# Side-chain changes in a minibinder against a DUF6265 domain protein

The binder covered a largely nonpolar surface of β-strands and adjoining loops on a DUF6265 domain-containing protein from Pseudomonadota. The 67-residue starting design met this surface mainly through the first of its four helices.

Target sequence: MRLRIVVTGLWLLLGPAGASAAGEPVAVLRLEPGAASPPAQIADLAWLAGRWVGEGFGGTAEDVIAPAAGGQMMGMFRHSRADGTVNFYEFYVFAEHGGSLTQRLKHFSLPLAGWEEKDEFVAFPLVAIEARAAYFDGLSYVLGDDGGLTVAVRVAEDQVARFRYRRAD

Starting binder sequence: DDERRFKYLFLAAMLMMADGDDAEKLEKIFLSMDDDEFEALLKKFNDSGLSFEEFYKEFIKEYDKKQ

A model of the two together, with the target as the first chain:
């Protein structure tokens, strides 16, 4: 069984429910060397709070993002294979940093064994922010008019993984 | 300038393409790599001209031959 990673976008569009929007894939941006992140506050991400579930990649993906507290929003991610077995987890925090925002993230195997070292993390500083879109360096969140959330992450220089979510209530 | 942990993002992407048996192999391999080893793998990928999915298939095939 395979997950399709969006190299061309067409793989997601050909998938079952949860495929990305046709024709205009969500952009993944890069913070220019030496550039400062734009001013932003954690309240600017309030629209991200909630439970988000998507089908695709040969299984399901889920993000759960808590409402803001103390200048932060914590979240977690789980990928499950088509046979229902859990694949891996992530824990992350959106936080105010230097007058802007950053997301910091760690990955875990099933026995909650971390991949990153104790003081190591993956970091995504903010590049641009809009009323319903947040573009971090290599990671984008866009809330569509239909209430669907697209999350796009650069996983290699020319490779972007895209998740299309619906809010789960 | 800040180091990005592409190894972990790359591993996560490969795990999404893998079944449970292949996932265990991938975790063992990637989590034991040092930075130089991962950089060499990334160069091999970039030089291969393969899609990410094609590279994954060849990667697993090569690993299975070494068993």
């Amino acid at each position: 069984m395979r997950l399709r990673i969006v190299v061309t976008g067409l793989w997601l569009l050909l998938g079952p429910a949860g495929a990305s929007a046709a024709g205009e894939p969500v952009a993944v941006l890069r913070l220019e060397p030496g550039a400062a992140s734009p001013p932003a506050q954690i309240a600017d991400l309030a629209w991200l709070a909630g439970r988000w579930v998507g089908e695709g990649f040969g299984g399901t993906a889920e993000d759960v993002i808590a409402p803001a507290a103390g200048g932060q929003m914590m979240g977690m991610f789980r990928h499950s294979r088509a046979d229902g077995t859990v694949n891996f987890y992530e824990f992350y925090v959106f936080a105010e940093h230097g007058g802007s925002l950053t997301q910091r993230l760690k990955h875990f195997s099933l026995p909650l064994a971390g991949w990153e070292e104790k003081d190591e993390f993956v970091a995504f500083p903010l590049v641009a922010i809009e009323a319903r879109a947040a573009y971090f360096d290599g990671l984008s969140y866009v809330l569509g008019d239909d209430g669907g959330l697209t999350v796009a992450v650069r996983v290699a220089e020319d490779q972007v993984a895209r998740f299309r979510y619906r809010r789960a209530d | 300038d800040d180091e990005r942990r592409f190894k972990y993002l790359f591993l996560a992407a490969m795990l999404m393409m893998a079944d449970g048996d292949d996932a265990e192999k991938l975790e063992k391999i990637f989590l034991s790599m040092d930075d130089d080893e991962f950089e060499a793998l990334l160069k091999k990928f970039n030089d291969s001209g393969l899609s990410f999915e094609e590279f994954y298939k060849e990667f697993i095939k090569e690993y299975d031959k070494k068993q």

The surface included target aromatics F77, F88, W115, F124 and F163, a strand bearing V155 and A156, and polar residues such as N87 and S109. All structures and changes in binding described here were computational predictions, not experimental observations. Each step mutated the current lead, the best design up to that point, and was compared with it. Mutations were carried forward only when computed binding went up.

## 1. L11->E, L15->M and F45->W

Computed binding went down with L11->E, L15->M and F45->W. Binder positions 11 and 15 kept their partners, but E11 put a charge against target W115, plausibly a poorer match than leucine. Binder residue 45 moved from target Q159 to target R4, and binder L31 left target W115 as the pose shifted.

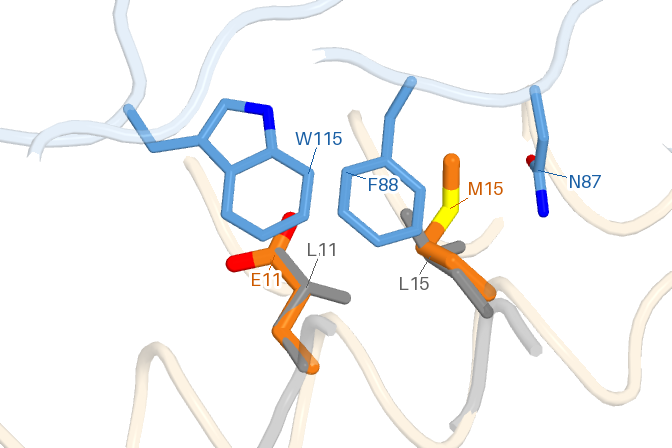
Binder mutations L15->M and L11->E, with old side chains in gray, new ones in orange, and target N87, F88 and W115 in blue. Each close-up shows one of several predicted models, with close polar atoms joined by dashes; the discussion ignores those that don't recur across predictions.

## 2. R4->F and E27->M

R4->F with E27->M left computed binding essentially unchanged. Binder position 4, previously without a steady partner, only grazed target E120. Binder residue 27 exchanged a hydrogen bond to target S109 for packing against target W115, possibly an even trade.

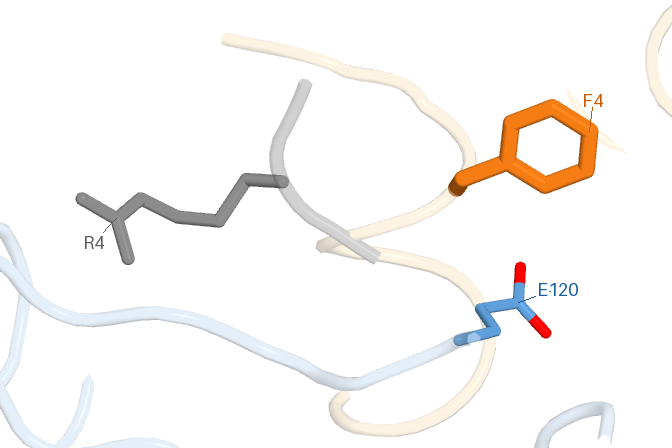
Binder R4->F near target E120, with the old binder superimposed on the new pose.

## 3. Y8->K and F52->S

After Y8->K and F52->S, computed binding fell. Binder K8 still lay against target W115 and E116 but lacked the tyrosine's hydrogen bond to target E120. Binder S52 lost target I5 and hardly reached target Q159. Removal of either ring could have contributed.

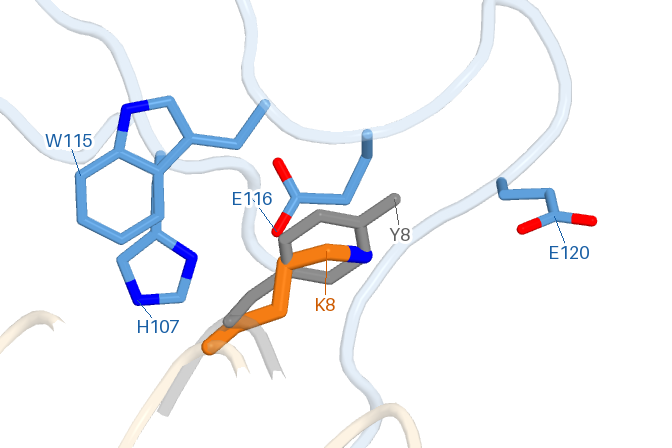
Binder Y8->K with target H107, W115, E116 and E120.

## 4. L15->V, K44->Q and N46->K

Computed binding went up with L15->V, K44->Q and N46->K, and this design became the current lead. Binder V15 kept the backbone hydrogen bond to target N87 and the packing on F88, but no longer reached W115. Binder positions 44 and 46 stayed off the interface. Elsewhere, binder R5 formed a salt bridge with target D137, and binder M17 and E27 met target F57 and W115, respectively. The shorter valine may have let the helix settle better, although its effect was not isolated.

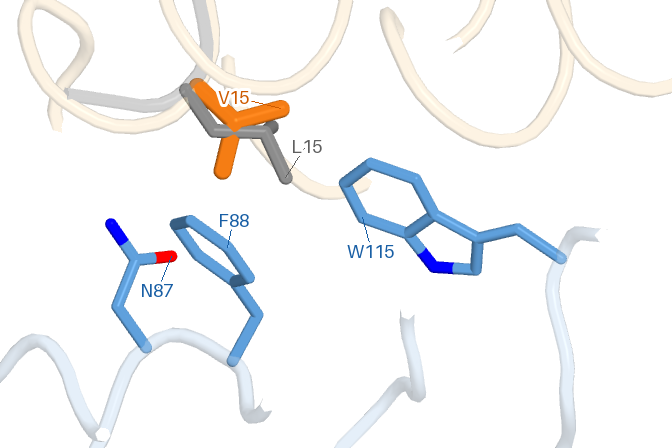
Binder L15->V with target N87, F88 and W115.

## 5. G20->P and F52->L

G20->P and F52->L raised computed binding and were carried forward. Binder P20 rested against target R81, which glycine had only brushed, while binder residue 52 withdrew from target V155 and Q159. In the shifted pose, binder L9 reached target V153 and binder M16 reached target F77. Proline may have helped by stiffening the start of helix 2.

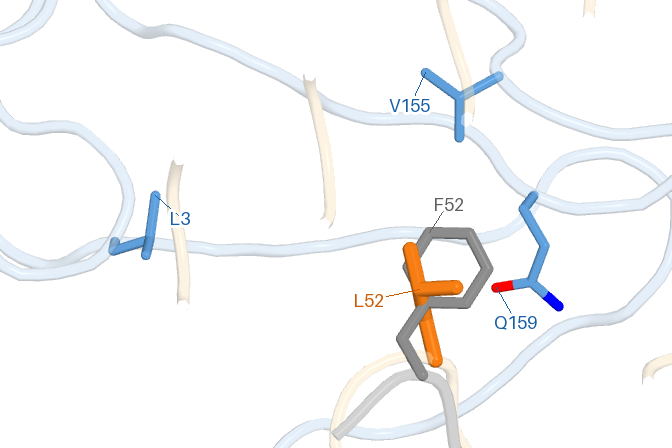
Binder F52->L with target L3, V155 and Q159.

## 6. L9->A and A13->E

With L9->A and A13->E, computed binding went down sharply. Binder L9 had spanned target V122, F124, V153 and V155, whereas alanine reached only V155. Binder residue 13 moved from target V155 to F57. Stripping a nonpolar patch of its partner while introducing a carboxylate nearby was a likely cause.

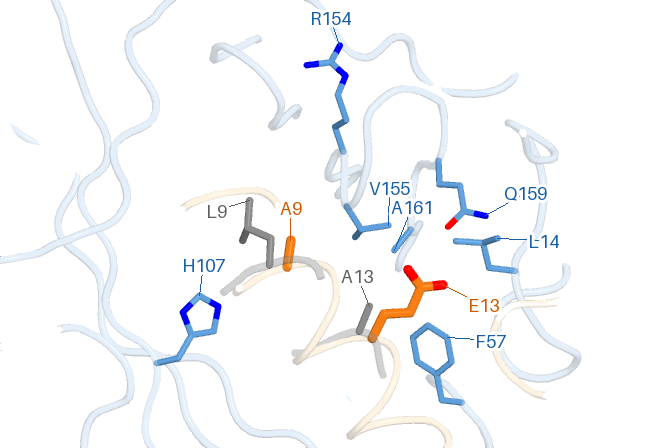
Binder L9->A and A13->E among target residues including F57, R154 and V155.

## 7. A12->Y, M16->W and L31->F

A12->Y, M16->W and L31->F produced a large drop in computed binding. Binder A12 had fitted against target F88 and W115, binder M16 among target F57, F77, H79, F88 and F163, and binder L31 against target W115. The mutant could not be placed reliably, so its contacts were unknown; crowding by the larger rings was one possibility.

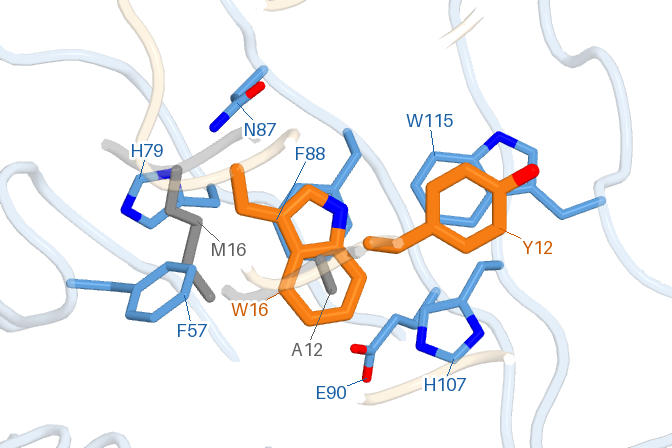
Binder M16->W and A12->Y with target residues including F57, H79, F88 and W115.

## 8. P20->N and E27->N

Computed binding fell steeply after P20->N and E27->N. Binder N20 added hydrogen bonds to target R81 and D83, and binder N27 bonded to target N87 as well as S109 while leaving W115. However, the pose moved, separating binder F6, L9 and F10 from target V155, V122 and A156, respectively. The new polar contacts apparently could not repay the lost nonpolar packing.

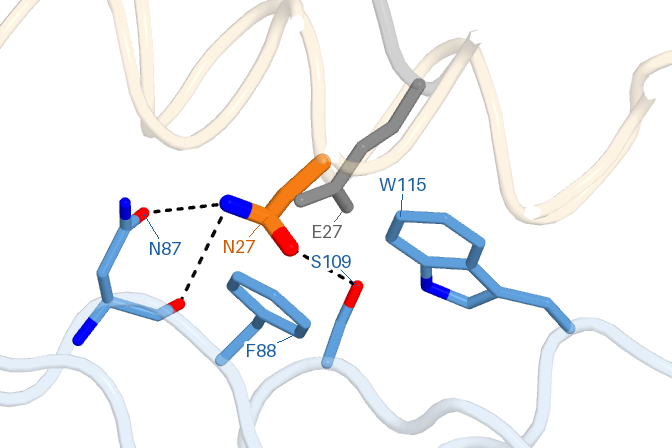
Binder E27->N with target N87, F88, S109 and W115.

## 9. M16->L and P20->E

M16->L and P20->E made no appreciable difference to computed binding. Binder L16 retained the methionine's aromatic partners except target F77, suggesting that a similarly sized nonpolar group could serve there. Binder E20 stayed against target R81, and binder K46 gained a salt bridge with target E157.

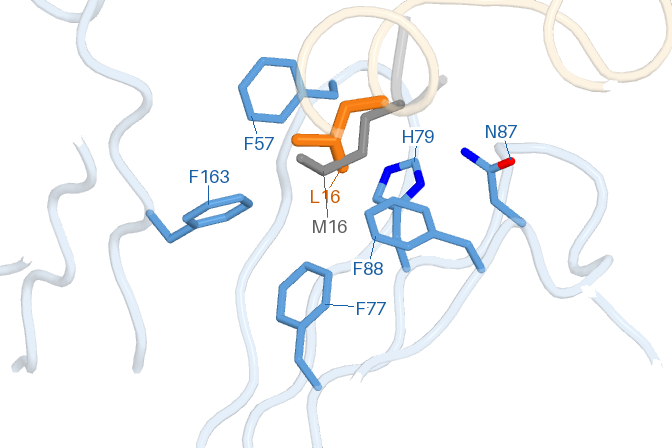
Binder M16->L with target F57, F77, H79, N87, F88 and F163.

## 10. Y8->F and A12->V

Y8->F combined with A12->V lowered computed binding. Binder F8 kept the tyrosine's packing but had no hydroxyl to bond with target E120. Binder V12 touched target H107 in addition to F88 and W115. Its branching may have nudged the helix, since binder F6 lost target R154 and V155, and binder L9 lost target V122.

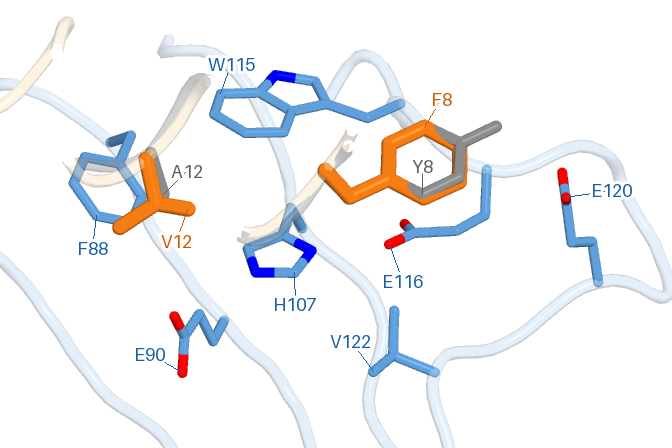
Binder Y8->F and A12->V with target residues including F88, H107, W115 and E120.

## 11. V15->I and M16->A

Computed binding declined with V15->I and M16->A. Binder I15 gained contact with target W115 as binder E27 lost it. Binder A16 still touched target F57 and H79 but fell short of F77, F88 and F163, probably leaving the aromatic pocket underfilled.

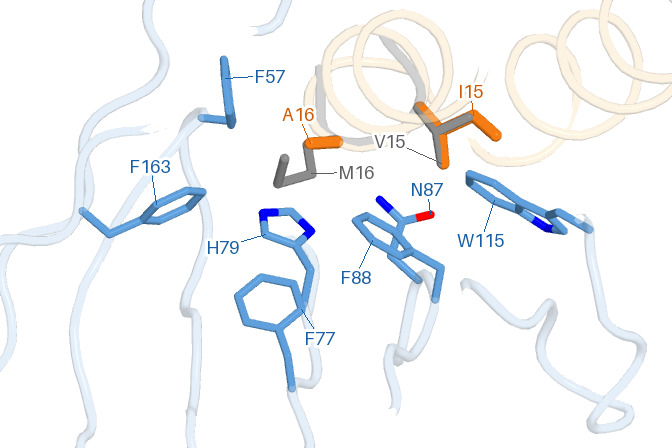
Binder M16->A and V15->I with target residues including F77, F88, W115 and F163.

## 12. R5->M and M16->Q

When R5->M and M16->Q were introduced, computed binding went down. Binder M5 lay against target V122 and A123 but lost the arginine's salt bridge to D137 and its hydrogen bonds to the target backbone. Binder Q16 lost target F77 and F163 and brought a polar amide among aromatic rings. Both changes plausibly carried a cost.

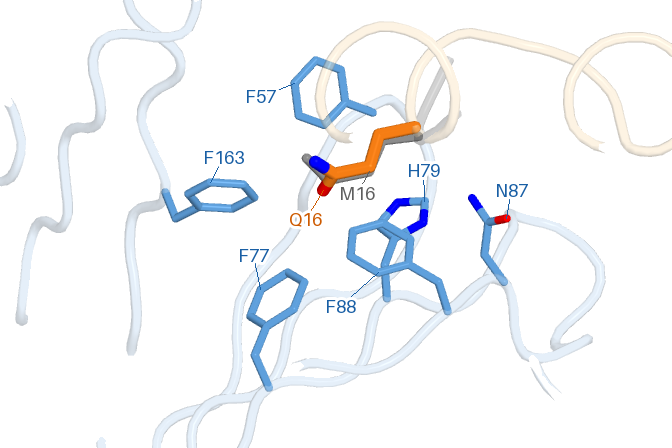
Binder M16->Q with target F57, F77, H79, N87, F88 and F163.

## 13. F6->Y, L9->M and V15->F

F6->Y, L9->M and V15->F sent computed binding far down. Binder Y6 gained a hydrogen bond to target R30 but left V155, binder M9 lost target V153, and binder F15 extended to target W115. Binder L11 and E27 both came away from that tryptophan, suggesting that the new side chains together disturbed the fit.

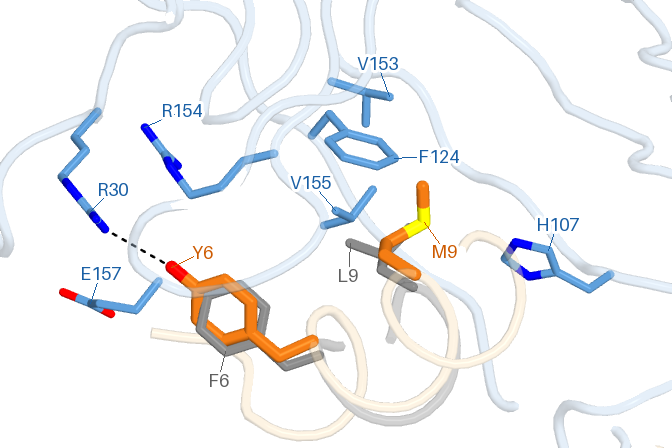
Binder L9->M and F6->Y with target residues including R30, F124, V153 and V155.

## 14. L9->I and L11->F

Computed binding was lower after L9->I and L11->F. Binder I9 kept target V122, F124 and V155 but lost V153, and binder F11 only skimmed target W115, where leucine had packed. Both replacements were nonpolar, so shape seemed to matter as well as hydrophobicity.

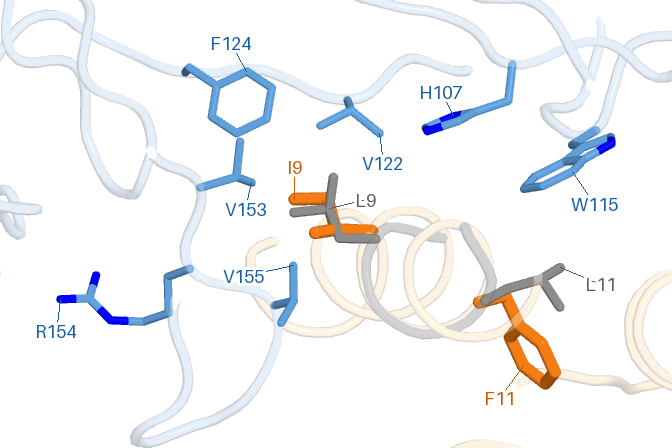
Binder L9->I and L11->F with target residues including W115, V122, F124 and V153.

## 15. R5->E, V15->I and M17->D

R5->E, V15->I and M17->D brought computed binding down. Binder E5 stayed on target V122 but lost the bonds to A123 and D137, and the aspartate would be expected to repel it. Binder D17 retained little of the methionine's contact with target F57. As in step 11, binder I15 met target W115 while binder E27 left it.

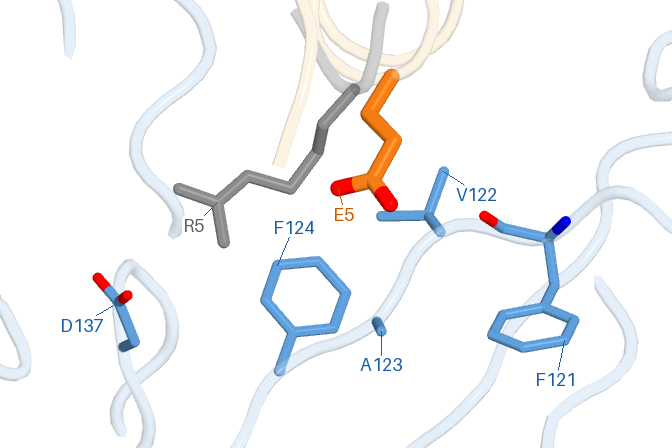
Binder R5->E with target F121, V122, A123, F124 and D137.

## 16. I29->A and E39->I

With I29->A and E39->I, computed binding went up, and both entered the current lead. Neither binder position had a steady target contact before or after, so direct contacts did not explain the gain. The pose shifted: binder F6 reached target E157, and binder Y8 met target H107 and hydrogen-bonded to the backbone of target W115 instead of to E120.

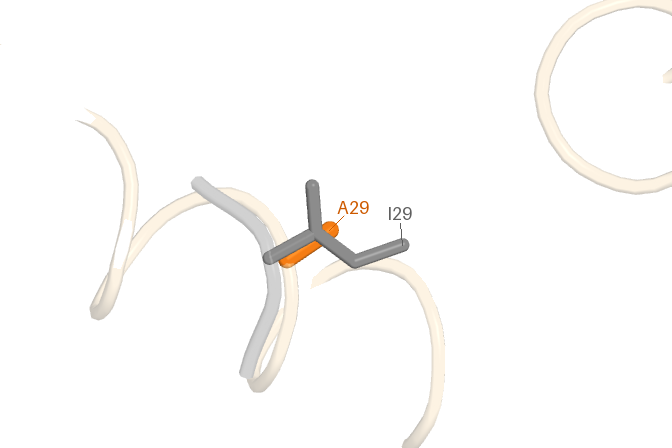
Binder I29->A, with no target residue near enough to be drawn.

## 17. F6->R and E54->V

Computed binding dropped following F6->R and E54->V. Binder F6 had lain along target R154, V155, A156 and E157, whereas arginine made only glancing contact with V155. Binder position 54 remained off the interface, making loss of the ring the likelier cause.

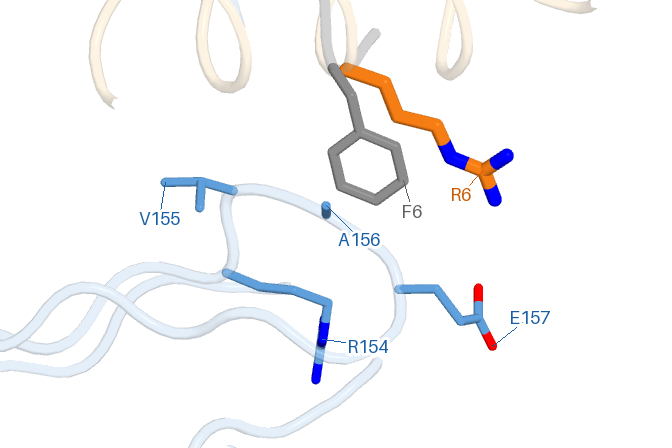
Binder F6->R with target R154, V155, A156 and E157.

## 18. F6->I and F10->Y

F6->I and F10->Y reduced computed binding greatly. Binder I6 had no lasting contact with the target. Binder Y10 added target V155 to its contact with A156, but binder L9 lost that valine in the altered pose. Together with step 17, this suggested that the strand suited a flat phenyl ring at binder position 6.

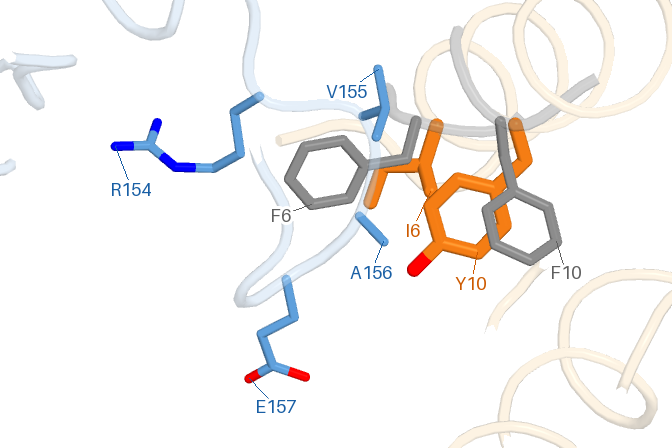
Binder F6->I and F10->Y with target R154, V155, A156 and E157.

## 19. E27->V and K66->F

Computed binding held about level with E27->V and K66->F. Binder V27 gave up the hydrogen bond to target S109 but stayed against W115, and binder position 66 had no steady partner in either form. As in step 2, that hydrogen bond appeared dispensable.

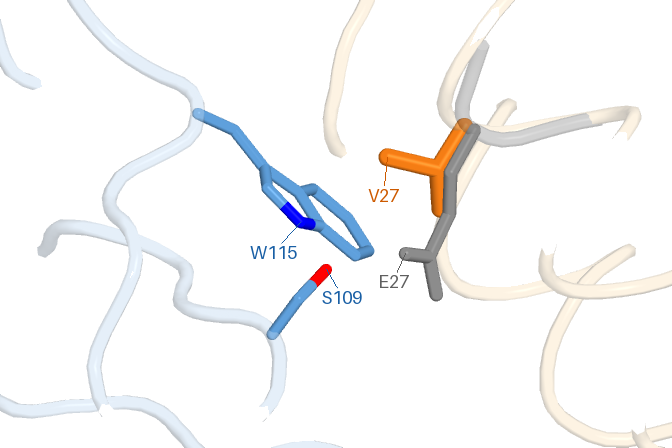
Binder E27->V with target S109 and W115.

## The final design and what the predictions favored

The best design came from step 16 and carried L15->V, G20->P, I29->A, E39->I, K44->Q, N46->K and F52->L. Its computed binding was far above that of the starting design, and its interface was predicted with confidence.

Final binder sequence: DDERRFKYLFLAAMVMMADPDDAEKLEKAFLSMDDDEFIALLKQFKDSGLSLEEFYKEFIKEYDKKQ

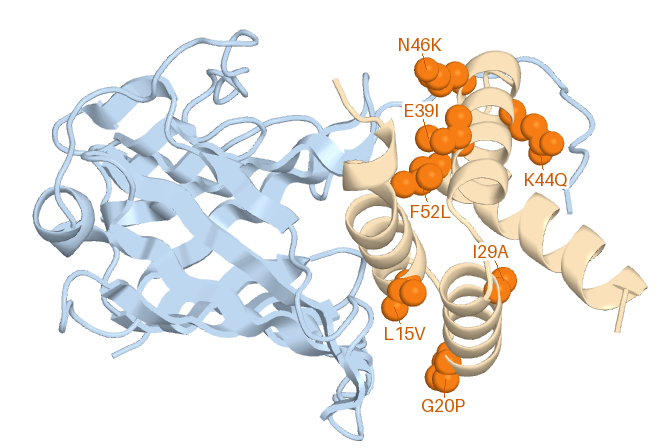
The whole final complex, with the target in pale blue, the binder in pale orange and side chains that differ from the start as orange spheres.

Because mutations always came in groups, preferences at single positions remained inferences. The predictions favored a closely fitted nonpolar face on helix 1: binder F6 along target R154 to E157, binder L9 on target V122, F124 and V155, and methionine or leucine at binder position 16 in the aromatic pocket. Small residues were favored between these anchors, with alanine at binder positions 12 and 13 and valine at 15. Polar support came from binder R5, paired with target D137, and binder Y8, which both packed and hydrogen-bonded at target W115. Binder L11 and L31 also covered that tryptophan, while binder position 27 accepted glutamate, methionine or valine, and position 20 proline or glutamate.

The predictions argued against acidic residues at binder positions 5, 11, 13 and 17, bulky rings at 12, 15 and 16, small or polar residues at 16, and any tested replacement of binder F6, Y8 or L9. They also disfavored extra hydrogen bonds gained at the expense of the nonpolar packing of helix 1.